The target is apo-citrate lyase phosphoribosyl-dephospho-CoA transferase from Yersiniaceae, and the chain shown may be only one domain of it. The binder is a minibinder of 93 residues. No binding was measured here: the structures, and every verdict on a change, are a model's predictions.

The site was built around a target helix that runs from Leu14 to Gln28 and mixes leucines (Leu14, Leu17, Leu18) with charges (Glu15, Arg21, Asp22). Around it lay a loop from Val45 to Lys51, a strand region with Asp121, Asp123 and Phe125, the nearby Leu131, and a second helix carrying Ala151, Ala155 and Arg156. The binder met this surface mostly with its third and fourth helices, with some help from the second.

Target sequence: MSSAPAVAVTPVTLEVLLAARDRRAERQRLWLERWQETLVSLTLVWPGEVKDSPQARQVMQVALMTFGQLVQGAGWGICQHQVFWLPEGAEAFWAVTAPAVAVKRATVALENHHPLGRLWDMDVFSPQEGLLSRSRFGQPARTCLVCDEPAHACARSGKHPLSRLLQSIEDKIDDYVNSSSV
Starting binder, the first baseline: QSLREEFPEAMREFAEEYDDKSLRKMAKEVAKIIEDRLELLGDDDDFDDYEEILQSIYNKFEHYYTEYEEKEKLKKVMKRLLKELKELKKENQ

Here is the predicted structure of the unmutated complex.
């Protein structure tokens, strides 16, 4: 297991973020082709220019542990797994030996019900069908990090400044840590 | 022509080039947000202000667009906008 690199608390440019998404999409395609298994592609919901921080890595670590436990509890195999600790934000892939629909239901449940789940973006790909969307499973749009409105309504209106979004994330992490330490 | 007028106009023009209706809608929504943000800058804006606006939109909108397909559309729109802004920068130098 390779050690994670030093945390890069440095703003990343738009060009870097766009290139990173292109590389991630190509990696998703290559993994589906190579392993022919259900792919889980995890990124964080992390607004702002700083994508790599101790807090972001903590949230990723909780996601890695939580999904690993879910896979173990379900009795699913893992064909391949890799974590990418990147200045543009951590990413994680699993090739899971389980039906894509079952995996998608489980990831949606984690995103909806885990205390940090709103900060996780777990995309599930079938080697046969491609991306499995939340709407296919009748799931409502995710809510804003700050209020009960749909996230897209708040983002378009500019209703919440970046500092409010980041404070909400910090509050979720603090609440999780305090609850877990009891 | 000022950059404040040229950039949103260029964006609306290339948005009509998209065949995908939802991609055109995304491009137009982003253009509206840019125009609104530019009104807050006043008359002494420069190219760095525009790049910061694009960065801000992209960074906040990952929180907003929770579906993979919507994020891919946002990526396409933002890549085109960045290209157009850089071209306008060259023309105005």
């Amino acid at each position: 297991m390779s050690s994670a690199p030093a945390v890069a608390v440095t703003p990343v440019t738009l060009e870097v973020l766009l290139a990173a998404r292109d590389r991630r999409a190509e990696r998703q395609r290559l993994w589906l082709e190579r392993w022919q298994e259900t792919l889980v592609s995890l990124t964080l919901v992390w607004p702002g220019e700083v994508k790599d921080s101790p807090q972001a890595r903590q949230v990723m670590q909780v996601a890695l542990m939580t999904f690993g436990q879910l896979v173990q509890g379900a009795g699913w195999g893992i064909c391949q797994h890799q974590v990418f600790w990147l200045p543009e934000g951590a990413e994680a892939f699993w090739a899971v030996t389980a039906p894509a629909v079952a995996v998608k239901r489980a990831t949606v449940a984690l995103e909806n019900h885990h205390p940090l789940g709103r900060l996780w973006d777990m995309d599930v790909f079938s080697p046969q069908e491609g991306l499995l969307s939340r709407s296919r499973f009748g799931q409502p749009a995710r809510t804003c990090l700050v209020c009960d409105e749909p996230a897209h309504a708040c983002a378009r209106s500019g209703k919440h400044p970046l500092s409010r979004l980041l404070q909400s994330i910090e509050d979720k992490i603090d609440d999780y840590v305090n609850s877990s330490s009891v | 022509q000022s950059l404040r007028e040229e950039f949103p106009e260029a964006m609306r023009e290339f948005a009509e080039e998209y065949d995908d209706k939802s991609l055109r809608k995304m491009a137009k929504e982003v253009a509206k947000i840019i125009e609104d943000r530019l009104e807050l800058l006043g008359d002494d804006d420069d190219f760095d202000d525009y790049e910061e606006i694009l960065q801000s939109i992209y960074n906040k909108f990952e929180h907003y667009y929770t579906e993979y397909e919507e994020k891919e559309k946002l990526k396409k729109v933002m890549k085109r906008l960045l290209k157009e802004l850089k071209e306008l920068k060259k023309e105005n130098q």

The first mutant combined N59L/Y64K/E72R. The predicted effect of N59L/Y64K/E72R on binding was strongly negative, and the baseline stayed as it was. In the baseline, the side chain of binder Asn59, on helix 3, hydrogen-bonded to the backbone of the target's Gly48; Leu59 kept only packing, on Gly48 and Glu49. Tyr64 had packed on the target's Ala151 and Ala155, while Lys64 leaned on His152 instead. Glu72, on helix 4, had formed a salt bridge with the target's Arg21, and Arg72 found no lasting partner. Like charges repel, so putting an arginine opposite Arg21 probably hurt, though the three swaps cannot be separated.

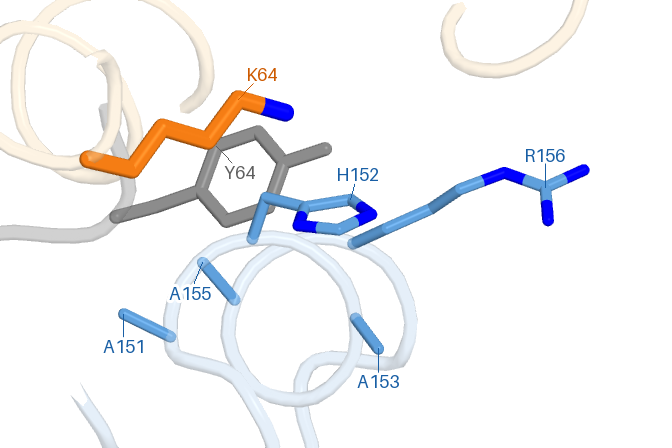
Close-up of Y64K, with the old side chain in gray, the new one in orange and the target's residues, including Ala151, His152 and Ala155, in blue. Dashes in these pictures mark polar contacts in a single prediction; the description keeps to bonds found in a majority of the models.

Next came N59A alone. Honestly, the N59A mutant looked like a large step backward in the predictions, so the baseline was kept. Asn59 had used its side chain to hydrogen-bond to the backbone of the target's Gly48. The model could not place the mutant with confidence, so there were no new contacts to compare. Alanine's methyl group cannot hydrogen-bond, which may be part of the reason.

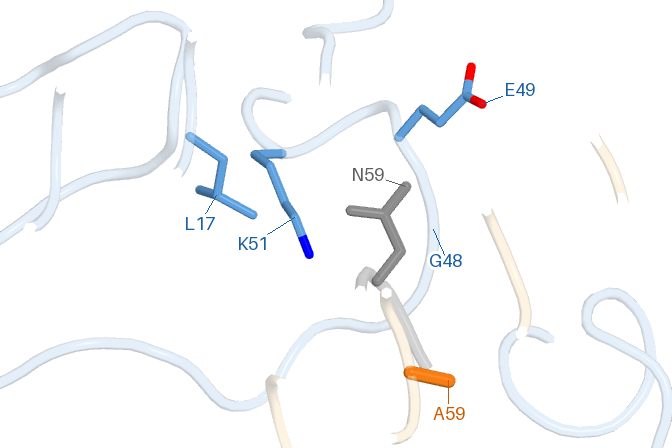
Close-up of N59A beside the target's Gly48, Glu49 and Lys51.

The E69Y mutant changed one residue on helix 4. Predicted affinity for the target after E69Y was essentially unchanged, and the baseline stayed. Binder Glu69 had packed on the target's Leu131, and Tyr69 did the same. Binder His63 also picked up a contact with the target's Val45. The likely reading is that Leu131 accepts either side chain as a neighbor.

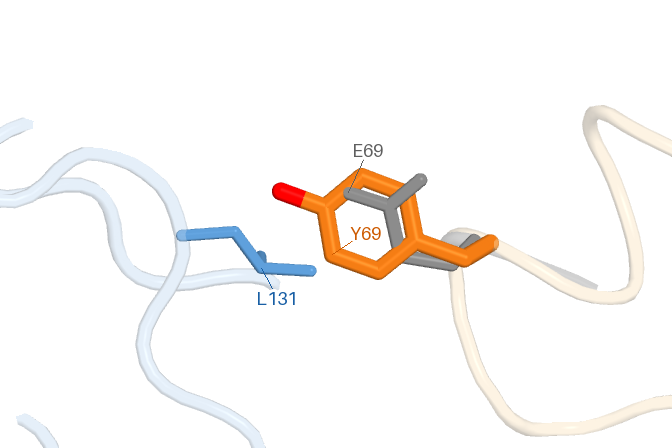
Close-up of E69Y beside the target's Leu131.

R37Y/N59R/E72A followed. The modelled interaction between the target and the R37Y/N59R/E72A variant suffered badly, and none of the swaps was carried forward. Arg37, on helix 2, had made no lasting contact with the target. Asn59 and Glu72 had held the Gly48 backbone and the target's Arg21. No trustworthy placement came out for this mutant, so its contacts cannot be read. Alanine at 72 has no charge to offer Arg21, which is one plausible cost among three swaps.

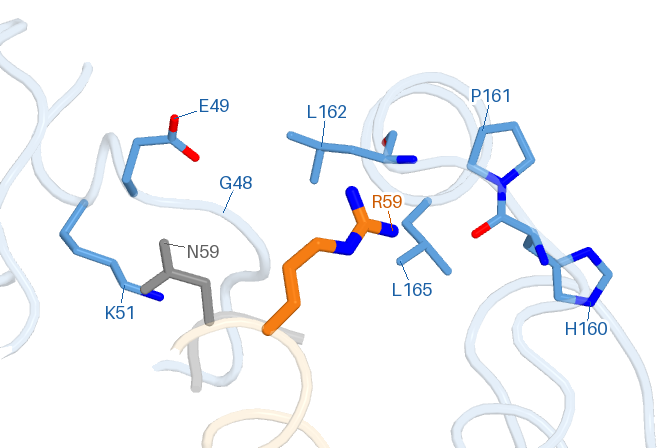
Close-up of N59R, with the target's Gly48, Glu49, Lys51 and His160 among the residues drawn.

The next mutant carried N59E/Y68D/E69V/K79Y. The effect of these four swaps on binding was predicted to be strongly negative, and the baseline held. Glu59 looked good on paper: it kept the hydrogen bond to the Gly48 backbone and added a salt bridge with the target's Lys51. Tyr79 replaced Lys79's salt bridge with the target's Asp22 by hydrogen bonds to Asp22 and to the backbone of Leu18 and Ala19. Val69 lost its hold on Leu131. Tyr68 had hydrogen-bonded to the target's Gln28 and packed on Asp123, Phe125 and Leu131, whereas Asp68 touched only Leu131. Losing that aromatic ring probably cost more than the new polar contacts returned.

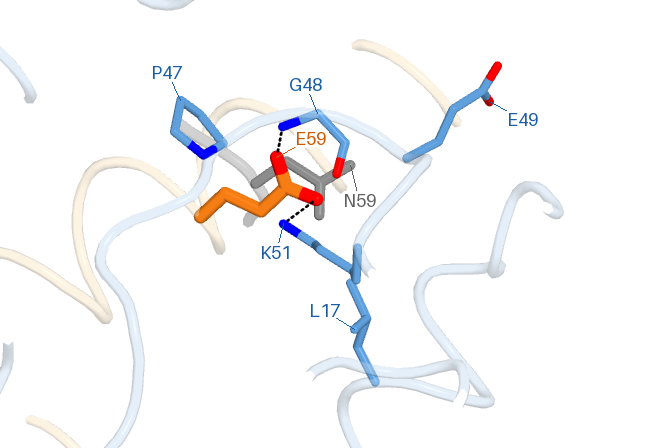
Close-up of N59E, with the target's Pro47, Gly48, Glu49 and Lys51 among the residues drawn.

Then came K60R/Y68L/K86R. Honestly, the K60R/Y68L/K86R mutant looked like a step backward by the model's estimate, and the baseline remained. Arg60 kept the side-chain hydrogen bond to the backbone of the target's His160 but lost its packing on Leu165. Arg86 kept the salt bridge with Glu15. Leu68 still packed on Phe125 and Leu131, but lost Asp123 and the hydrogen bond to Gln28. Leucine has no hydroxyl, so a greasy replacement for Tyr68 could fill only part of its role; that is a likely contributor, not an isolated one.

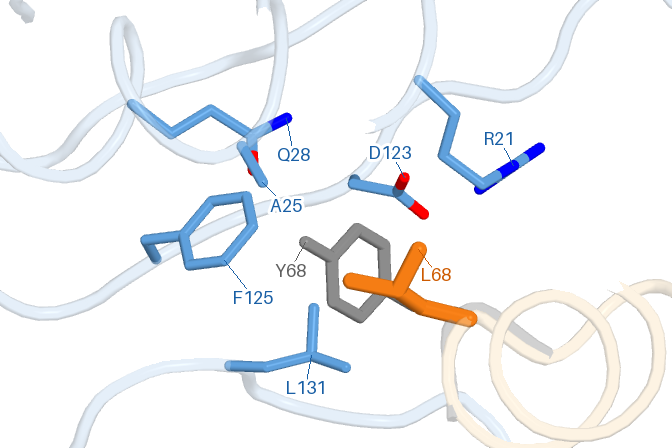
Close-up of Y68L, with the target's Gln28, Asp123, Phe125 and Leu131 among the residues drawn.

E67A was tried alone, in the loop between helices 3 and 4. Predicted affinity for the target after E67A was reduced, so the baseline did not change. Glu67's side chain had hydrogen-bonded to the backbone of the target's Arg134, and Ala67 made no lasting contact. Binder His63 also lost Leu165, and Tyr68 lost Asp123. Alanine cannot replace the polar contact, which probably explains much of the drop.

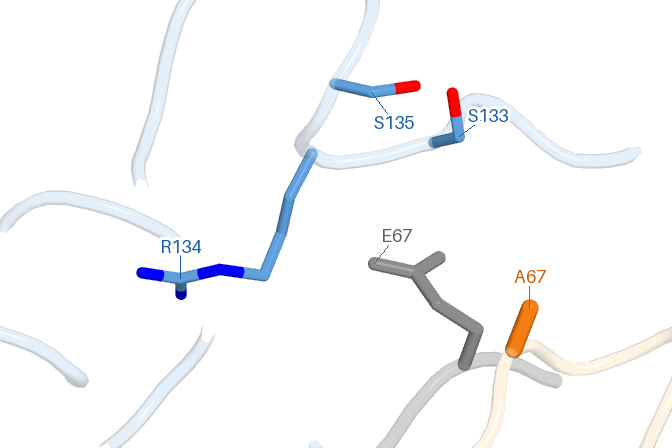
Close-up of E67A beside the target's Ser133, Arg134 and Ser135.

E29D, on helix 2, kept the charge and shortened the side chain. The modelled interaction between the target and the E29D variant benefited, and this mutant became the new baseline. Glu29 had only grazed the target's Arg156; Asp29 packed on it and formed a salt bridge. Pairing opposite charges is the likely source of the gain, which came even though His63 lost its backbone hydrogen bond to the target's Arg118.

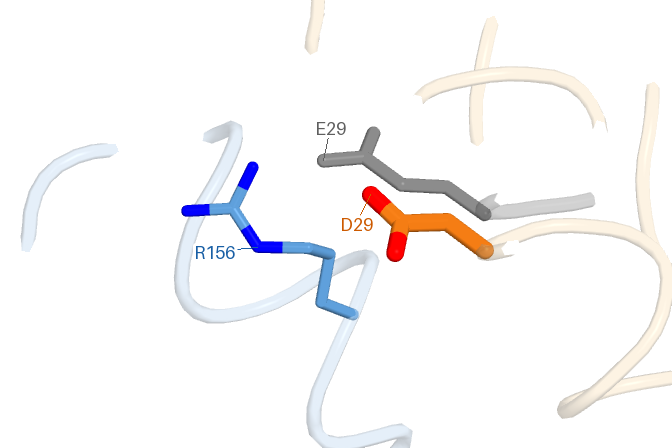
Close-up of E29D beside the target's Arg156.

With Asp29 in place, L54V/Y58E/E62N/K75R was tested. The predicted effect of L54V/Y58E/E62N/K75R on binding was strongly negative, and the baseline stayed with E29D alone. Val54 grazed Leu14 much as Leu54 had, and Arg75 kept its predecessor's contacts. Tyr58 had packed on the target's Leu14, Leu17 and Leu18 and hydrogen-bonded to Arg21. Glu58 gained salt bridges with Arg21 and Lys51 but lost Leu18. Asn62 gave up Glu62's salt bridge with Lys51 and met Trp46 instead. A charged side chain suits a leucine patch less well than a tyrosine does, which may account for part of the loss.

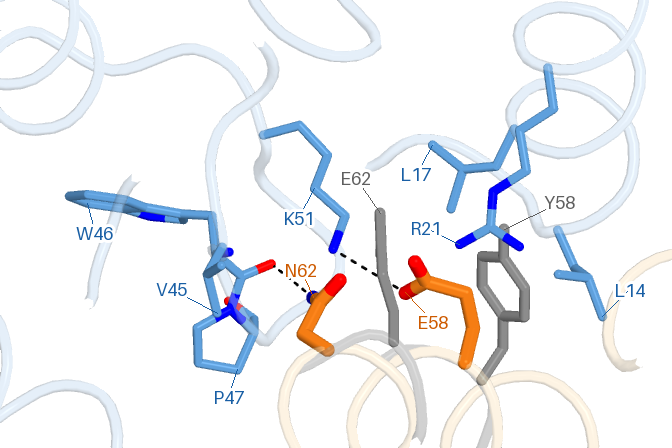
Close-up of Y58E and E62N, with the target's Leu14, Leu17, Arg21, Trp46 and Lys51 among the residues drawn.

The following mutant joined N59D/E62V/H63Y/K71F. Honestly, the N59D/E62V/H63Y/K71F mutant looked like a large step backward in the predictions, and the baseline was kept. Before the swaps, Asn59 packed on the target's Gly48, and His63 on Val45, Pro47, Leu145 and Leu165. Glu62 paired with Lys51, and Lys71 with Asp121. The model settled on no reliable arrangement afterward. Valine and phenylalanine carry no charge, so neither could keep its salt bridge, a probable but unisolated cause.

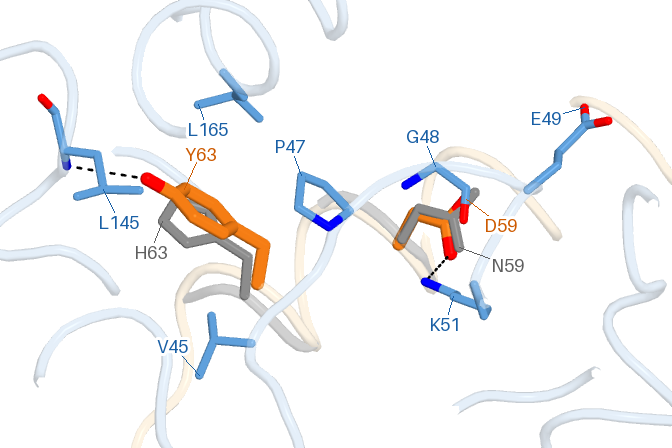
Close-up of H63Y and N59D, with the target's Val45, Pro47, Gly48 and Lys51 among the residues drawn.

E62D then tested position 62 by itself. Predicted affinity for the target after E62D was sharply reduced, and the baseline stood. Glu62 had formed a salt bridge with the target's Lys51, while Asp62 held on to nothing there. The charge was the same, so the shorter side chain probably failed to reach.

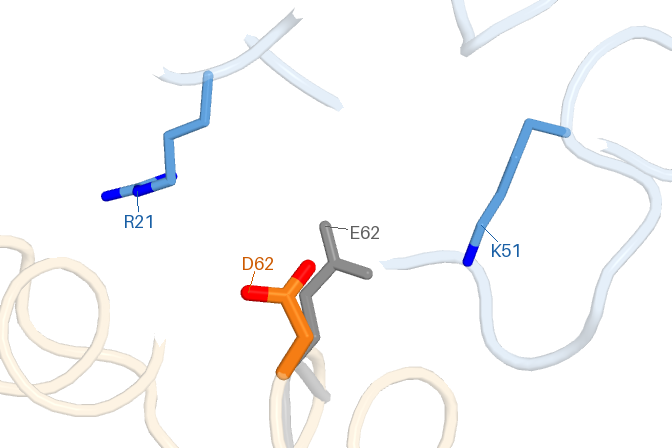
Close-up of E62D beside the target's Arg21 and Lys51.

I33L/F61M/Y68K came next. The modelled interaction between the target and the I33L/F61M/Y68K variant suffered badly, and nothing was carried forward. Leu33 packed on the target's Arg156, which Ile33 had only brushed. Met61 weakened Phe61's packing on Ala155. Lys68 kept Leu131 but lost Phe125, Asp123 and the hydrogen bond to Gln28. Lysine has no aromatic ring to set against Phe125, which is a likely share of the damage.

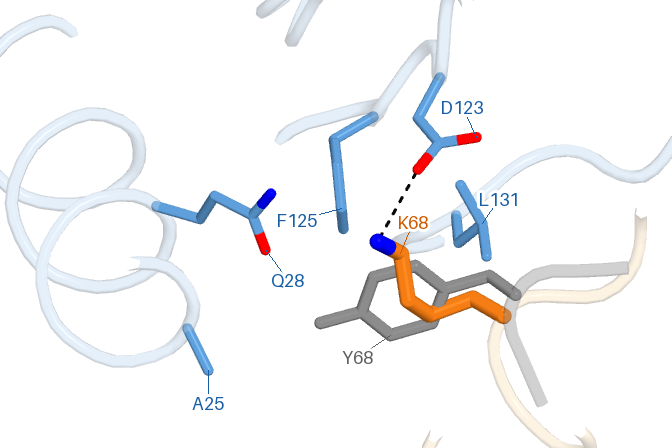
Close-up of Y68K, with the target's Gln28, Asp123, Phe125 and Leu131 among the residues drawn.

The next mutant combined H63A/M78F/K90E. The predicted effect of H63A/M78F/K90E on binding was positive, and all three swaps joined E29D in the new baseline. Ala63 kept only Pro47 from His63's four neighbors. Phe78 packed on the target's Leu14, where Met78 had packed on Leu18. Residue 90 touched nothing lasting before or after. Gln55 also lost its hydrogen bond to the Leu14 backbone. On balance contacts were lost, so they do not explain the gain, and no single swap can claim it.

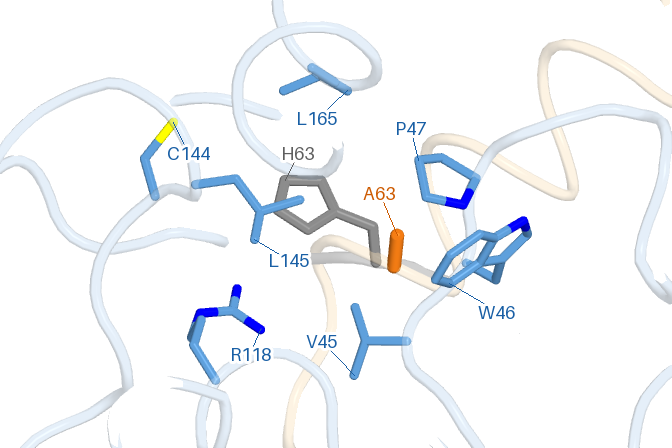
Close-up of H63A, with the target's Val45, Pro47, Leu145 and Leu165 among the residues drawn.

E62D was tried again on this changed background. Honestly, the E62D mutant looked like a large step backward by the model's estimate, and the baseline was unchanged. Glu62 now formed its salt bridge with the target's Arg21, and Asp62 formed one with Lys51 instead. Binder Asn59 lost Pro47, and Lys71 lost its packing on Arg21. Since a salt bridge survived, the contacts explain the size of the drop only in part; the shorter side chain may simply fit worse between the two basic residues.

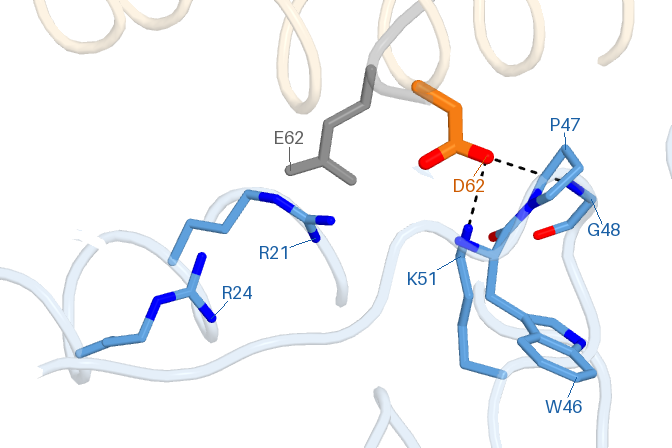
Close-up of E62D, with the target's Arg21, Trp46, Pro47 and Lys51 among the residues drawn.

K25E/I33Y/Y64W/K79D followed. Predicted affinity for the target after K25E/I33Y/Y64W/K79D was sharply reduced, and the baseline stayed. Lys25 had sat near the target's Arg156, a like charge, and Ile33 had grazed Ala155. Tyr64 had packed on Ala151, Cys154, Ala155 and Leu165. Lys79 had packed on Leu18 and paired with Asp22. No dependable pose was found for the mutant. An aspartate at 79 would face Asp22 with the same charge, a plausible penalty that the other swaps keep from being isolated.

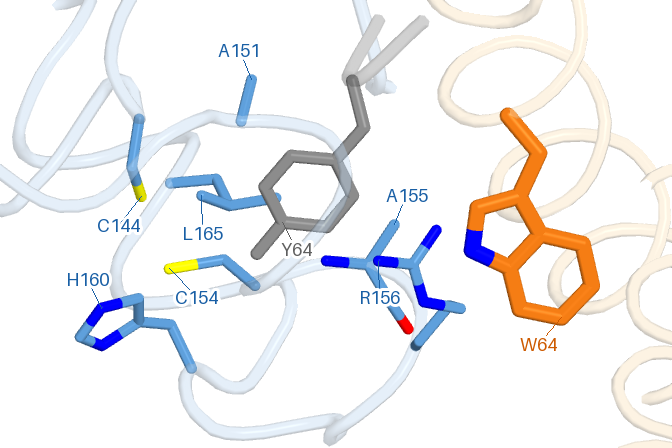
Close-up of Y64W, with the variant laid onto the earlier design's pose and the target's Ala151, Cys154, Ala155 and Leu165 among the residues drawn.

A31V/E52R/Q55T/Y64E was the next combination. The modelled interaction between the target and the A31V/E52R/Q55T/Y64E variant benefited, and all four swaps entered the baseline. Val31, like Ala31, made no lasting contact, and Arg52 only skimmed the target's Glu49. Thr55 hydrogen-bonded to the backbone of Leu14 and packed on Thr13 and Leu14, where Gln55 had bonded to the backbone of Val12. Glu64 formed a salt bridge with the target's Arg118 and still packed on Ala151 and Ala155. That new charge pair is a reasonable explanation, but the gain belongs to the set.

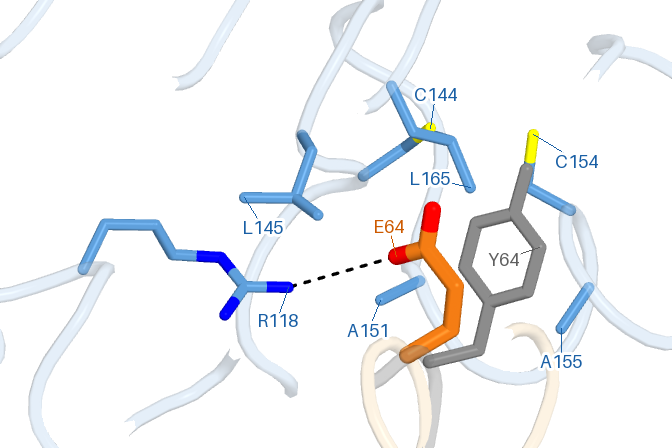
Close-up of Y64E, with the target's Arg118, Cys144, Ala151 and Ala155 among the residues drawn.

N59A was then revisited on its own. The predicted effect of N59A on binding was neutral this time, and the baseline was kept. Asn59 had packed on the target's Pro47 and hydrogen-bonded to Lys51. Ala59 packed on Gly48 and Glu49, and its backbone hydrogen-bonded to Gly48 and Lys51. Those backbone bonds may have made up for the lost side chain, while Glu72 lost its salt bridge with Arg21.

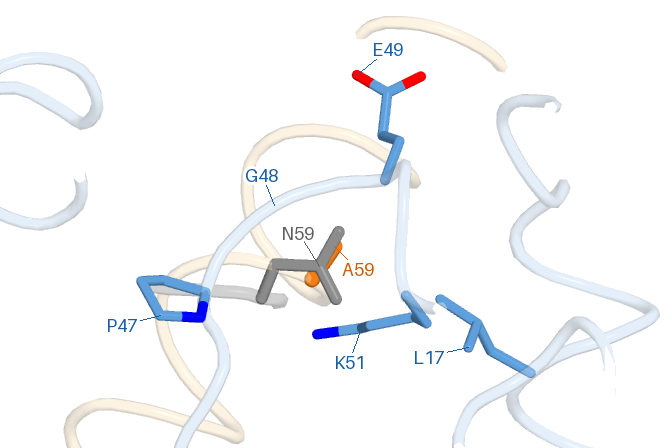
Close-up of N59A, with the target's Pro47, Gly48, Glu49 and Lys51 among the residues drawn.

The overall best was therefore the baseline going into that last test, carrying E29D, A31V, E52R, Q55T, H63A, Y64E, M78F and K90E. It was predicted to bind far better than the starting design.

Final binder: QSLREEFPEAMREFAEEYDDKSLRKMAKDVVKIIEDRLELLGDDDDFDDYERILTSIYNKFEAEYTEYEEKEKLKKVFKRLLKELKELKEENQ

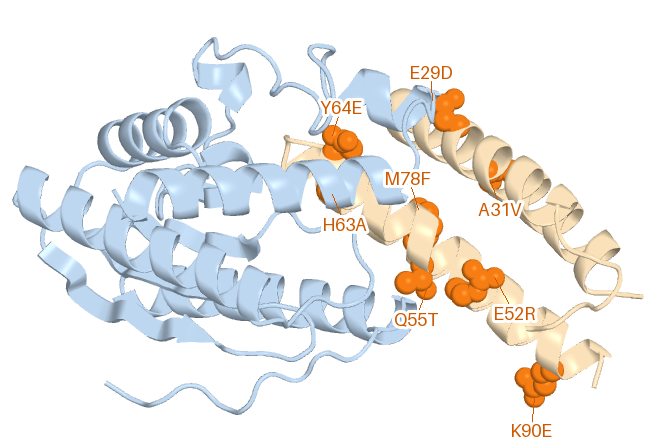
The whole final complex, with the target in pale blue, the binder in pale orange and the side chains that differ from the start shown as orange spheres.

For this target, the predictions favor a binder that matches charges around a small greasy core. Position 62 gave the clearest lesson: keep glutamate, near the target's Arg21 and Lys51. Aspartate alone was costly on two backgrounds, and asparagine and valine appeared only in losing groups. Position 29 favors aspartate, paired with Arg156, and position 67 favors glutamate over alanine, for the Arg134 backbone.

Position 68 seems to want tyrosine, with a ring for Phe125 and a hydroxyl near Gln28; aspartate, leucine and lysine all fell short, though always alongside other swaps. Tyr58 on the leucines is worth keeping for similar reasons, on thinner evidence. At 64, glutamate near Arg118 came with a gain, while lysine and tryptophan came with losses, all in combinations. Small alanine at 63 and phenylalanine at 78 also arrived in a winning group, without proof of their separate worth.

Acidic residue 72 facing Arg21, and basic residues 71, 75 and 79 facing Asp121 and Asp22, are sensible to retain; reversing charge at 72 or 79 occurred only in mutants that lost heavily. Position 59 depends on its surroundings: alanine was costly at first and neutral later, so asparagine is the cautious choice. Position 69 tolerated tyrosine and offers some freedom. Above all, avoid shortening Glu62, placing like charges opposite each other, or trading away Tyr68's ring for a single new polar contact.